The target is a GSKIP domain-containing protein from Auriculariales sp. MPI-PUGE-AT-0066.

Target sequence: MSNPTFYRDELNRSLDEQASRVQSFVLTTSGISHAEARITTLEAYQLHVRVTVGGYEVLEINPPKDTDHFETLDDLLTARSPAYVEAGMSLLFAKLEQLRAEQKVSDEMHKDGAP

Starting antibody Fv, numbered sequentially along each chain: VH: EVQLVESGGVLVKPGGSLKLSCAASGFIFSLYAMSWVRQTPEKRLEWVATINKLGTSSYYTDDVKGRFTVSRDNARNNLFLQMSHLRSEDTGIYYCSRLQGNRGYAFWGRGTTLTVSS VL: DIQMTQSPTSLSVSVGETVTITCRISENFYEAVAWYQQKEGKSPQLLVYAADYLADGVPSRFSGSGSGTQYSLKINSLQSEDFGNYYCQHSDDLKSTFGGGTKVEIK

This is the structural model for those sequences.
Amino acid sequence: MSNPTFYRDELNRSLDEQASRVQSFVLTTSGISHAEARITTLEAYQLHVRVTVGGYEVLEINPPKDTDHFETLDDLLTARSPAYVEAGMSLLFAKLEQLRAEQKVSDEMHKDGAP
Amino acid sequence: EVQLVESGGVLVKPGGSLKLSCAASGFIFSLYAMSWVRQTPEKRLEWVATINKLGTSSYYTDDVKGRFTVSRDNARNNLFLQMSHLRSEDTGIYYCSRLQGNRGYAFWGRGTTLTVSS
Amino acid sequence: DIQMTQSPTSLSVSVGETVTITCRISENFYEAVAWYQQKEGKSPQLLVYAADYLADGVPSRFSGSGSGTQYSLKINSLQSEDFGNYYCQHSDDLKSTFGGGTKVEIK
């Protein structure tokens, strides 16, 4: 059965997954075959994006052109926002530090336990 | 689990100054914009200020511009609101909240009460 | 300047009734409307975001709707724990505006 909000829900989910790597976003318009959002990047400029069966694209202001299509939102933001990429690296480093700290705590607990 | 704990609210005379704090835990603080929202005695909610995740830009409601400054210490997971030239209409419960994408204010602290009265 | 008008200001209702609260925004080009519930003595809690998405853990008797300049929160078959204050909120980028609130109380 077709889901009349499929593209809106998918766009929202994709943006929510990347919410820590952009400044903000809002959903703008949607229909049965597309959804659109405005993304404010960490550089503080705005991207107007659309998702369809053909993938993700940036909507240019004048004239509108679909010259850049991206398979995923991650590809689009990687291509258009250097700070998005930097935030991803910082997120990776923070996650690795968290895992290292968790391993240290686990090792200390086992060290204090039985031989 | 996300936790936000506000502190510093007290009774202050009009014209006075005060700094509120919000201690954050249970998430990577530096990845989120943070806001202060206040609730008046009449139970109205009013957005006060927002600071972006890096602390490089801040935004204020018109009523507090020039009097309030929001800041953050990402190394210590703290959000601050420095207030000066306090007025009786600044009286209320001050909440800090974490912004996440388009979800608005999904996480709120318990609030700290500021009373501005002679 | 965004102005939000929330109505009604208060409702006196019984358990089992259906409640609708409306929020009108002076101008809006985005679906960045959220709804909050605040019970006496507690912090506000997010119910709905982006006009019609339920926040995690919110019962399905709550629903949001609307677009453009008019939005609604609906509570089907109101329960005793649903009494309290309700607020709509619009955000644009990192700025925000709240509606005036609606008190929902026992009839």
């Amino acid at each position: 059965m077709s889901n009349p909000t499929f593209y809106r829900d998918e766009l929202n989910r994709s943006l929510d997954e990347q919410a820590s790597r952009v400044q903000s976003f809002v959903l703008t318009t949607s229909g049965i075959s597309h959804a659109e959002a405005r993304i404010t990047t960490l550089e503080a400029y705005q991207l107007h994006v659309r998702v369809t069966v053909g993938g993700y694209e940036v909507l240019e202001i004048n004239p509108p052109k679909d010259t850049d299509h991206f398979e995923t939102l991650d590809d689009l933001l990687t291509a258009r926002s250097p700070a998005y990429v930097e935030a991803g690296m910082s997120l990776l480093f923070a996650k690795l530090e968290q895992l290292r700290a968790e391993q240290k705590v686990s090792d200390e607990m086992h060290k204090d336990g039985a031989p | 689990e996300v936790q936000l704990v506000e502190s510093g609210g007290v009774l202050v005379k009009p014209g006075g100054s005060l700094k509120l704090s919000c201690a954050a835990s249970g998430f990577i603080f530096s990845l989120y914009a943070m806001s202060w929202v206040r609730q008046t005695p009449e139970k109205r909610l009013e957005w006060v200020a927002t600071i972006n995740k890096l602390g490089t830009s801040s935004y204020y409601t018109d009523d507090v511009k020039g009097r309030f400054t929001v800041s953050r210490d990402n190394a210590r997971n703290n959000l601050f609101l420095q207030m000066s030239h306090l007025r009786s209409e600044d009286t209320g419960i001050y909440y800090c909240s974490r912004l996440q994408g388009n979800r608005g204010y999904a996480f709120w602290g318990r609030g700290t009460t500021l009373t501005v009265s002679s | 300047d965004i102005q939000m008008t929330q109505s009604p200001t208060s409702l006196s209702v019984s358990v089992g009734e259906t409640v609708t609260i409306t929020c009108r925004i002076s101008e809006n080009f985005y679906e960045a409307v959220a709804w909050y519930q605040q019970k006496e003595g507690k912090s506000p809690q997010l119910l709905v975001y982006a006009a019609d998405y339920l926040a995690d853990g919110v019962p399905s008797r709550f629903s949001g709707s609307g677009s453009g300049t008019q939005y609604s929160l609906k509570i089907n078959s109101l329960q005793s724990e649903d009494f309290g204050n309700y607020y709509c909120q619009h955000s644009d980028d990192l700025k925000s505006t709240f509606g005036g609130g609606t008190k929902v109380e026992i009839k």

All structures and changes in binding here come from computation, not from measurement.

Q: What happens with phenylalanine in place of heavy Gly101, glycine in place of heavy Arg103 and histidine in place of light Tyr49?

A: In CDR-H3, Gly101 grazes the target's Ala19 and Phe25, while Arg103 forms a salt bridge with its Asp16. Tyr49, in the framework, brushes target Asn12. The candidate ranks worse than the starting design, which remains the current lead, and it has no reliable pose. Crowding at 101 and the missing positive charge are plausible causes, but the edits cannot be separated.

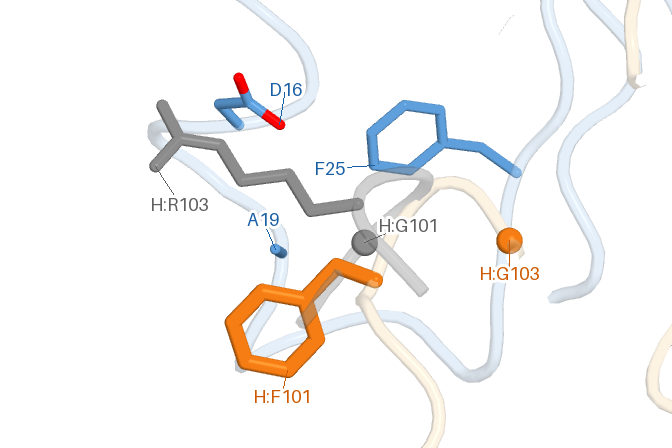
Phenylalanine in place of heavy Gly101 and glycine in place of heavy Arg103, near target Asp16, Ala19 and Phe25, with old side chains gray, new ones orange and target residues blue. These views use one predicted model apiece and draw its polar contacts as dashes; a bond that most other predictions lack is treated as absent in the text.

Q: What about asparagine in place of light Asp93?

A: This CDR-L3 aspartate hydrogen-bonds to Gln23 and Ser24 on a target strand. The edit gives a poorer predicted binder whose placement is uncertain. Asparagine keeps the shape but drops the charge, so those bonds may depend on a carboxylate.

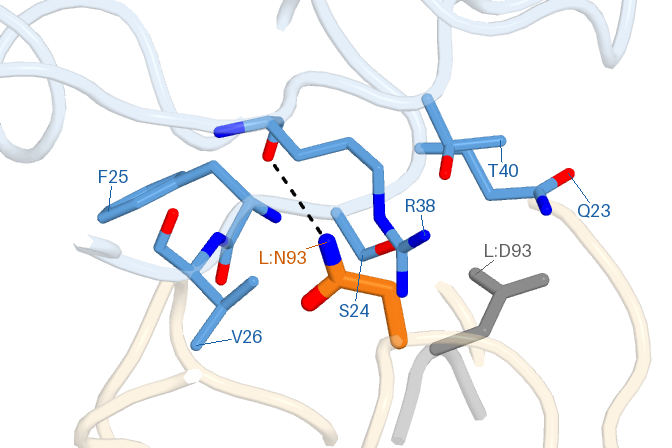
Asparagine in place of light Asp93, with target Gln23 to Val26, Arg38 and Thr40.

Q: How does glutamate in place of light Asp52 fare?

A: Asp52, in CDR-L2, makes a salt bridge with Arg8 on a target helix. The candidate ranks worse, and no dependable pose emerges. Since the charge is unchanged, the extra methylene may put the carboxylate in an awkward position.

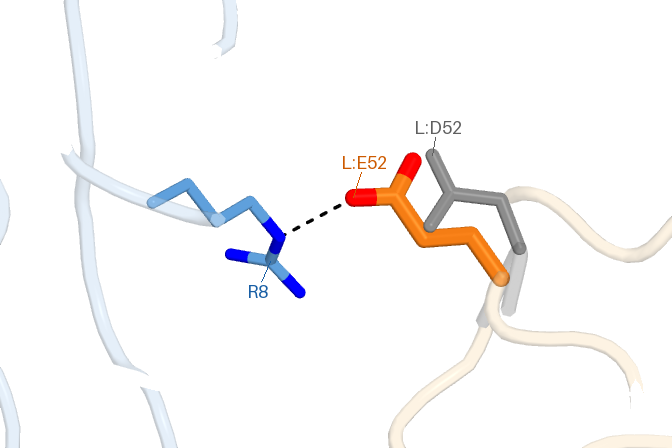
Glutamate in place of light Asp52, beside target Arg8.

Q: What does serine in place of light Asp93 do?

A: This is again the aspartate bonded to target Gln23 and Ser24. The result is expected to be a weaker binder, with its position unresolved. Both neutral polar replacements fall short, which suggests that hydrogen-bonding ability alone is not enough here.

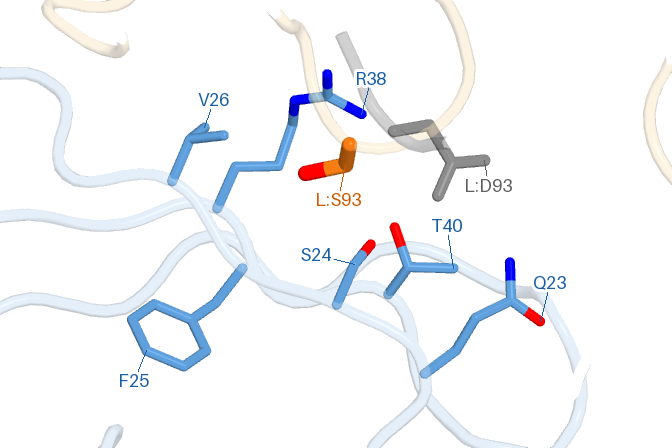
Serine in place of light Asp93, with target Gln23 to Val26, Arg38 and Thr40.

Q: And glutamine in place of heavy Asn102?

A: From CDR-H3, Asn102 hydrogen-bonds to target Asn12 and rests against Phe25. The candidate ranks worse and cannot be placed with confidence. Glutamine carries the same amide on a longer arm, perhaps too long for this spot between helix and strand.

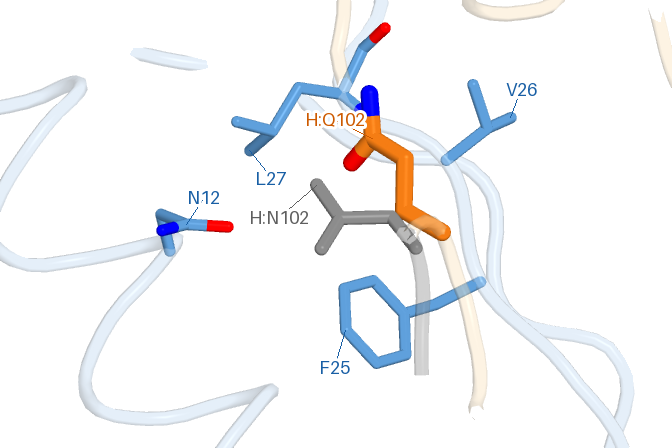
Glutamine in place of heavy Asn102, near target Asn12, Phe25, Val26 and Leu27.

Q: What comes of isoleucine in place of light Tyr49?

A: The framework tyrosine has only a glancing contact with target Asn12. With isoleucine, the antibody is a poorer predicted binder and lacks a trustworthy pose. So faint a contact does not explain the result.

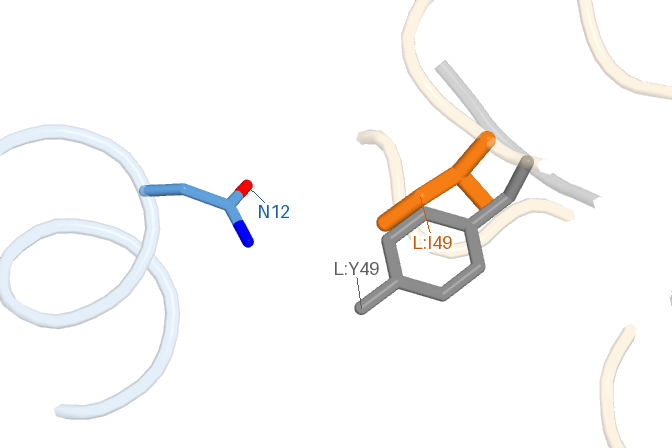
Isoleucine in place of light Tyr49, near target Asn12.

Q: What about aspartate in place of heavy Leu31, tyrosine in place of light Glu31 and phenylalanine in place of light Tyr53?

A: Leu31, in CDR-H1, lies against target Ser20 and Leu91. Glu31, in CDR-L1, forms a salt bridge with Arg8 and a backbone hydrogen bond with Leu27. Tyr53, in CDR-L2, hydrogen-bonds to Arg8 and Asp9 and leans on Arg8 and Asn12. Together the edits rank worse, leaving the pose in doubt. A charge beside hydrophobic Leu91 could be costly, though no single edit can be blamed.

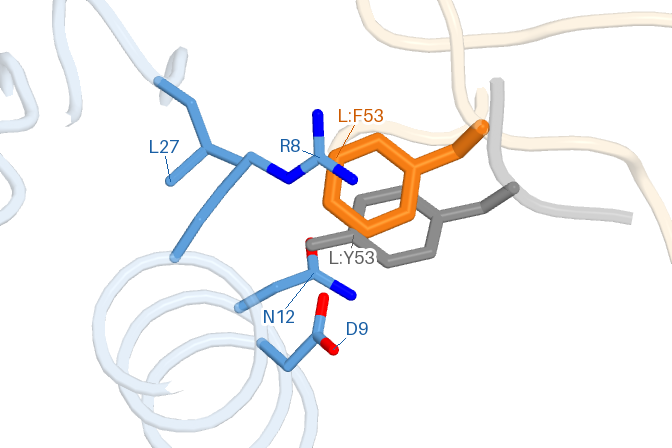
Phenylalanine in place of light Tyr53, with target Arg8, Asp9, Asn12 and Leu27.

Q: How does leucine in place of light Tyr49 compare?

A: Tyr49, as before, only skims target Asn12. This candidate is expected to be a weaker binder, with no firm placement. As both aliphatic replacements lose ground, the tyrosine may help support the neighboring antibody loops.

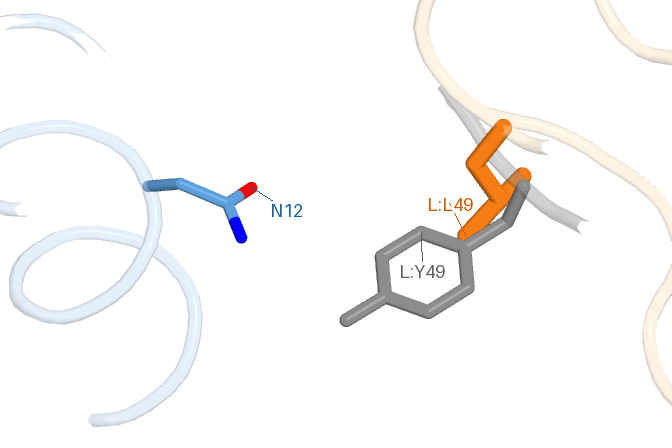
Leucine in place of light Tyr49, near target Asn12.

Q: What happens with serine in place of heavy Lys53?

A: This CDR-H2 lysine hydrogen-bonds to the backbone of target Ser20 and Val22 and lies against Leu42. The candidate ranks better and becomes the current lead. Serine only brushes Gln23 and Leu42, but heavy Ile28 now meets target Leu91 and Ala94, and heavy Tyr32 meets Ser20. Light Tyr30 loses its hold on target Arg38. Removing the lysine may let CDR-H1 settle closer to the target, outweighing the lost bonds.

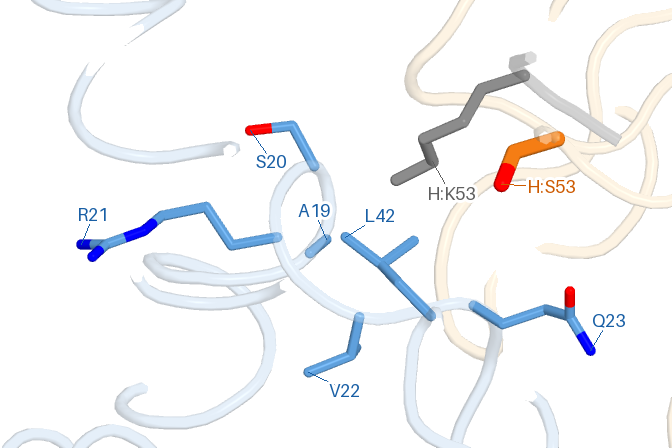
Serine in place of heavy Lys53, with target Ala19 to Gln23 and Leu42.

Q: What about tryptophan in place of heavy Gly101, leucine in place of light Ala32 and aspartate in place of light Ala50?

A: In the current lead, Gly101 grazes target Ala19, Ser24 and Phe25. Ala32 lightly contacts Val26, and Ala50 makes a backbone hydrogen bond to Arg8. The candidate ranks far worse, with no credible pose. All three edits enlarge small residues close to the target, so crowding is a reasonable guess, although its source is not isolated.

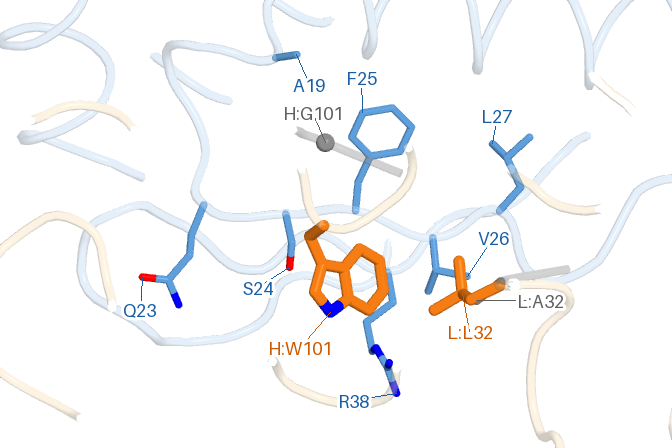
Tryptophan in place of heavy Gly101 and leucine in place of light Ala32, laid onto the earlier design's pose near target Ala19, Gln23 to Leu27 and Arg38.

Q: What does phenylalanine in place of light Tyr53 do on its own?

A: The tyrosine hydrogen-bonds to target Arg8 and Asp9 and sits against Arg8, Asn12 and Leu27. The candidate ranks about the same, so the current lead stays. Phenylalanine gives up the hydrogen bonds but keeps the packing, while heavy Leu31 picks up target Ser20 and light Tyr30 regains Arg38. The ring seems to matter more than its hydroxyl.

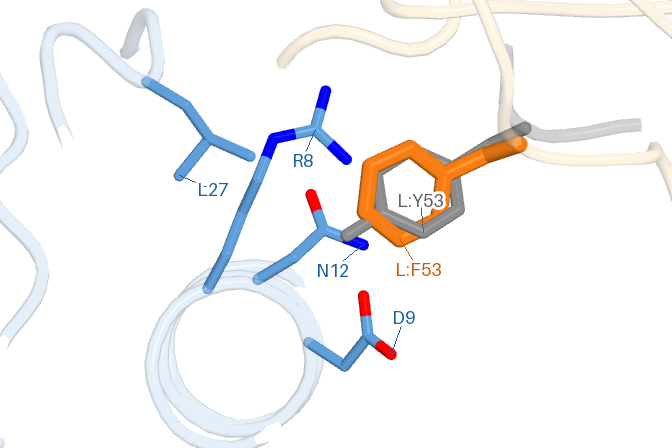
Phenylalanine in place of light Tyr53, with target Arg8, Asp9, Asn12 and Leu27.

Q: And asparagine in place of light Ala32?

A: This CDR-L1 alanine only just reaches Val26 on a target strand. The edit makes a better predicted binder and is carried forward. Asparagine sits more fully against Val26, and heavy Leu31 gains contact with target Ser20. A modestly larger polar side chain probably fills spare room beside the strand. Leucine was tried here only alongside other edits, so its own effect is unknown.

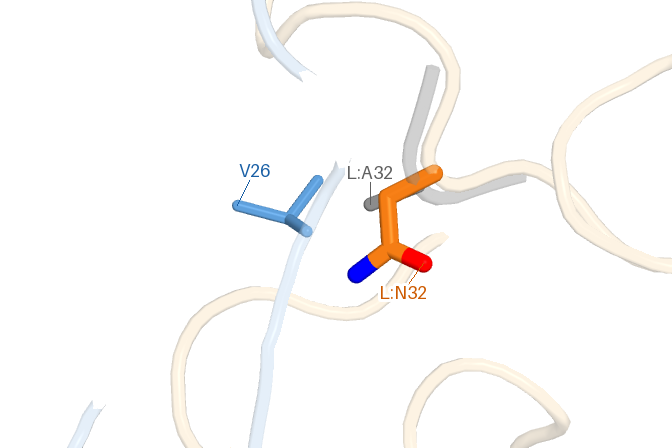
Asparagine in place of light Ala32, beside target Val26.

Q: What comes of tyrosine in place of heavy Ser53, phenylalanine in place of heavy Tyr105 and glycine in place of light Glu31?

A: Ser53 skims target Leu42, Tyr105 in CDR-H3 has no lasting target contact, and Glu31 forms a salt bridge with Arg8. The candidate is expected to be a stronger binder and takes over as the current lead with all three edits.

The new heavy Tyr53 rests on Leu42, Phe105 stays clear of the target, and Gly31 brushes Val26 without the salt bridge. Light Asn32 now hydrogen-bonds to the backbone of target Phe25, and heavy Gln100 meets Ala19, while heavy Leu31 leaves Ser20. Covering hydrophobic Leu42 and loosening CDR-L1 could both help, but the credit belongs to the set.

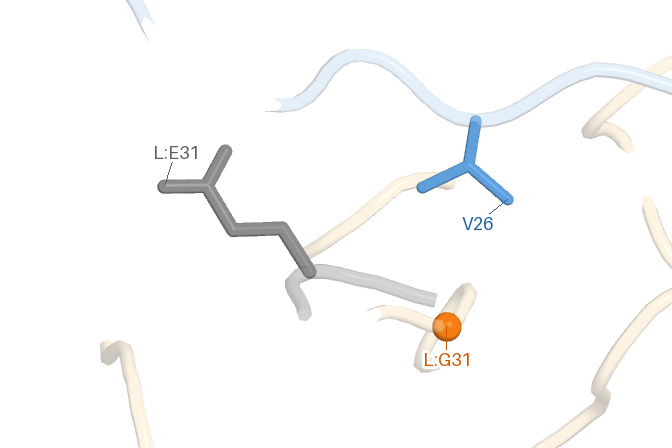
Glycine in place of light Glu31, near target Val26, with the old binder laid onto the new pose.

Q: How does alanine in place of heavy Gly101 fare?

A: The glycine lies in light contact with target Ala19, Gln23, Ser24 and Phe25. The candidate ranks worse and is set aside. The added methyl presses against Ala19 and Phe25, but heavy Gln100 loses Ala19. Even a small side chain may displace CDR-H3, which fits the poorer results of the combinations with phenylalanine or tryptophan here.

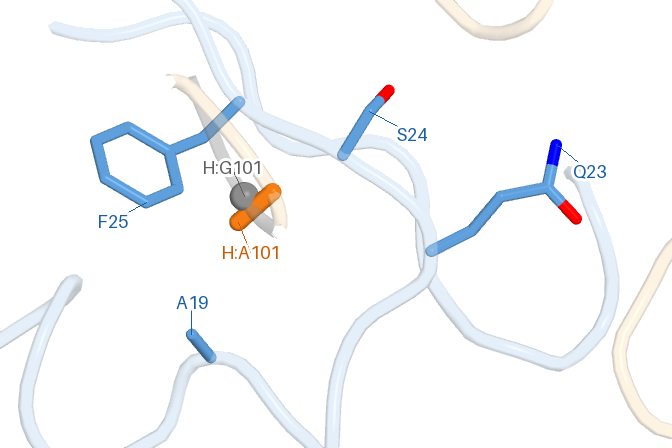
Alanine in place of heavy Gly101, with target Ala19, Gln23, Ser24 and Phe25.

Q: What about asparagine in place of heavy Tyr32, tryptophan in place of heavy Tyr53 and arginine in place of light Tyr49?

A: These tyrosines respectively rest on target Ser20, rest on Leu42 and graze Asn12. The result is a far poorer predicted binder, and the current lead stands.

Tryptophan contacts Leu42 and Ala83 and hydrogen-bonds to the Leu42 backbone, while arginine forms a salt bridge with Asp16. However, heavy Asn32 makes no steady contact, and light Ala50 and Tyr53 both lose target Arg8. The weakened grip on Arg8 may outweigh the new contacts, though the responsible edit is unclear.

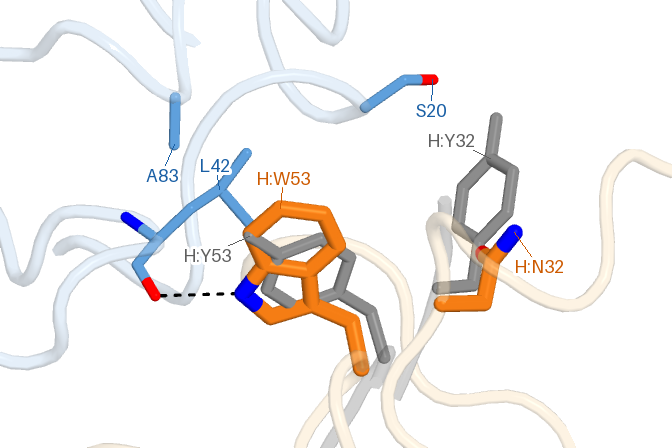
Tryptophan in place of heavy Tyr53 and asparagine in place of heavy Tyr32, near target Ser20, Leu42 and Ala83.

The best design overall carries tyrosine in place of heavy Lys53, phenylalanine in place of heavy Tyr105, glycine in place of light Glu31 and asparagine in place of light Ala32. It ranks far better than the start, and its predicted interface is moderately confident.

Final sequence: VH: EVQLVESGGVLVKPGGSLKLSCAASGFIFSLYAMSWVRQTPEKRLEWVATINYLGTSSYYTDDVKGRFTVSRDNARNNLFLQMSHLRSEDTGIYYCSRLQGNRGFAFWGRGTTLTVSS VL: DIQMTQSPTSLSVSVGETVTITCRISENFYGNVAWYQQKEGKSPQLLVYAADYLADGVPSRFSGSGSGTQYSLKINSLQSEDFGNYYCQHSDDLKSTFGGGTKVEIK

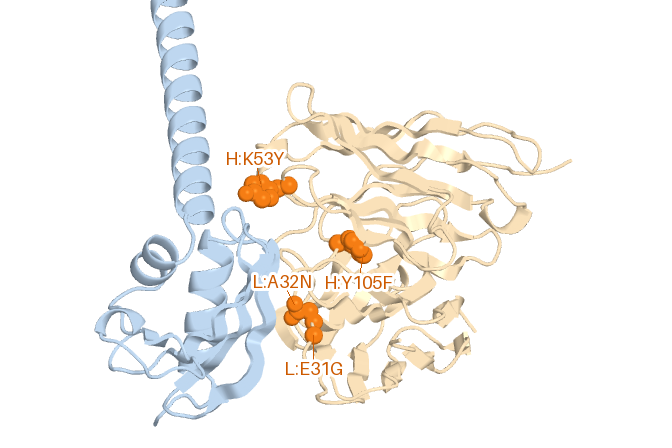
The whole final complex, with the target pale blue, the binder pale orange and side chains that differ from the start as orange spheres.

Along the target helix from Arg8 to Asp16, the predictions favor short polar side chains and matched charges: light Asp52 for Arg8, heavy Asn102 for Asn12 and heavy Arg103 for Asp16. Light Ala50 adds a backbone bond to Arg8, and light 53 supplies an aromatic ring whose hydroxyl appears optional.

On the target's strands, they favor light Asp93 at Gln23 and Ser24 and light Asn32 by Phe25 and Val26. Light Asp92 pairs with Arg38, although it was never varied. The best design's heavy chain also covers hydrophobic surface, with Ile28 and Leu31 at Leu91 and Tyr53 at Leu42, while its Tyr32 rests on Ser20.

The predictions argue against lengthening light Asp52 or heavy Asn102, neutralizing light Asp93, replacing light Tyr49, keeping lysine at heavy 53, or adding a side chain at heavy Gly101.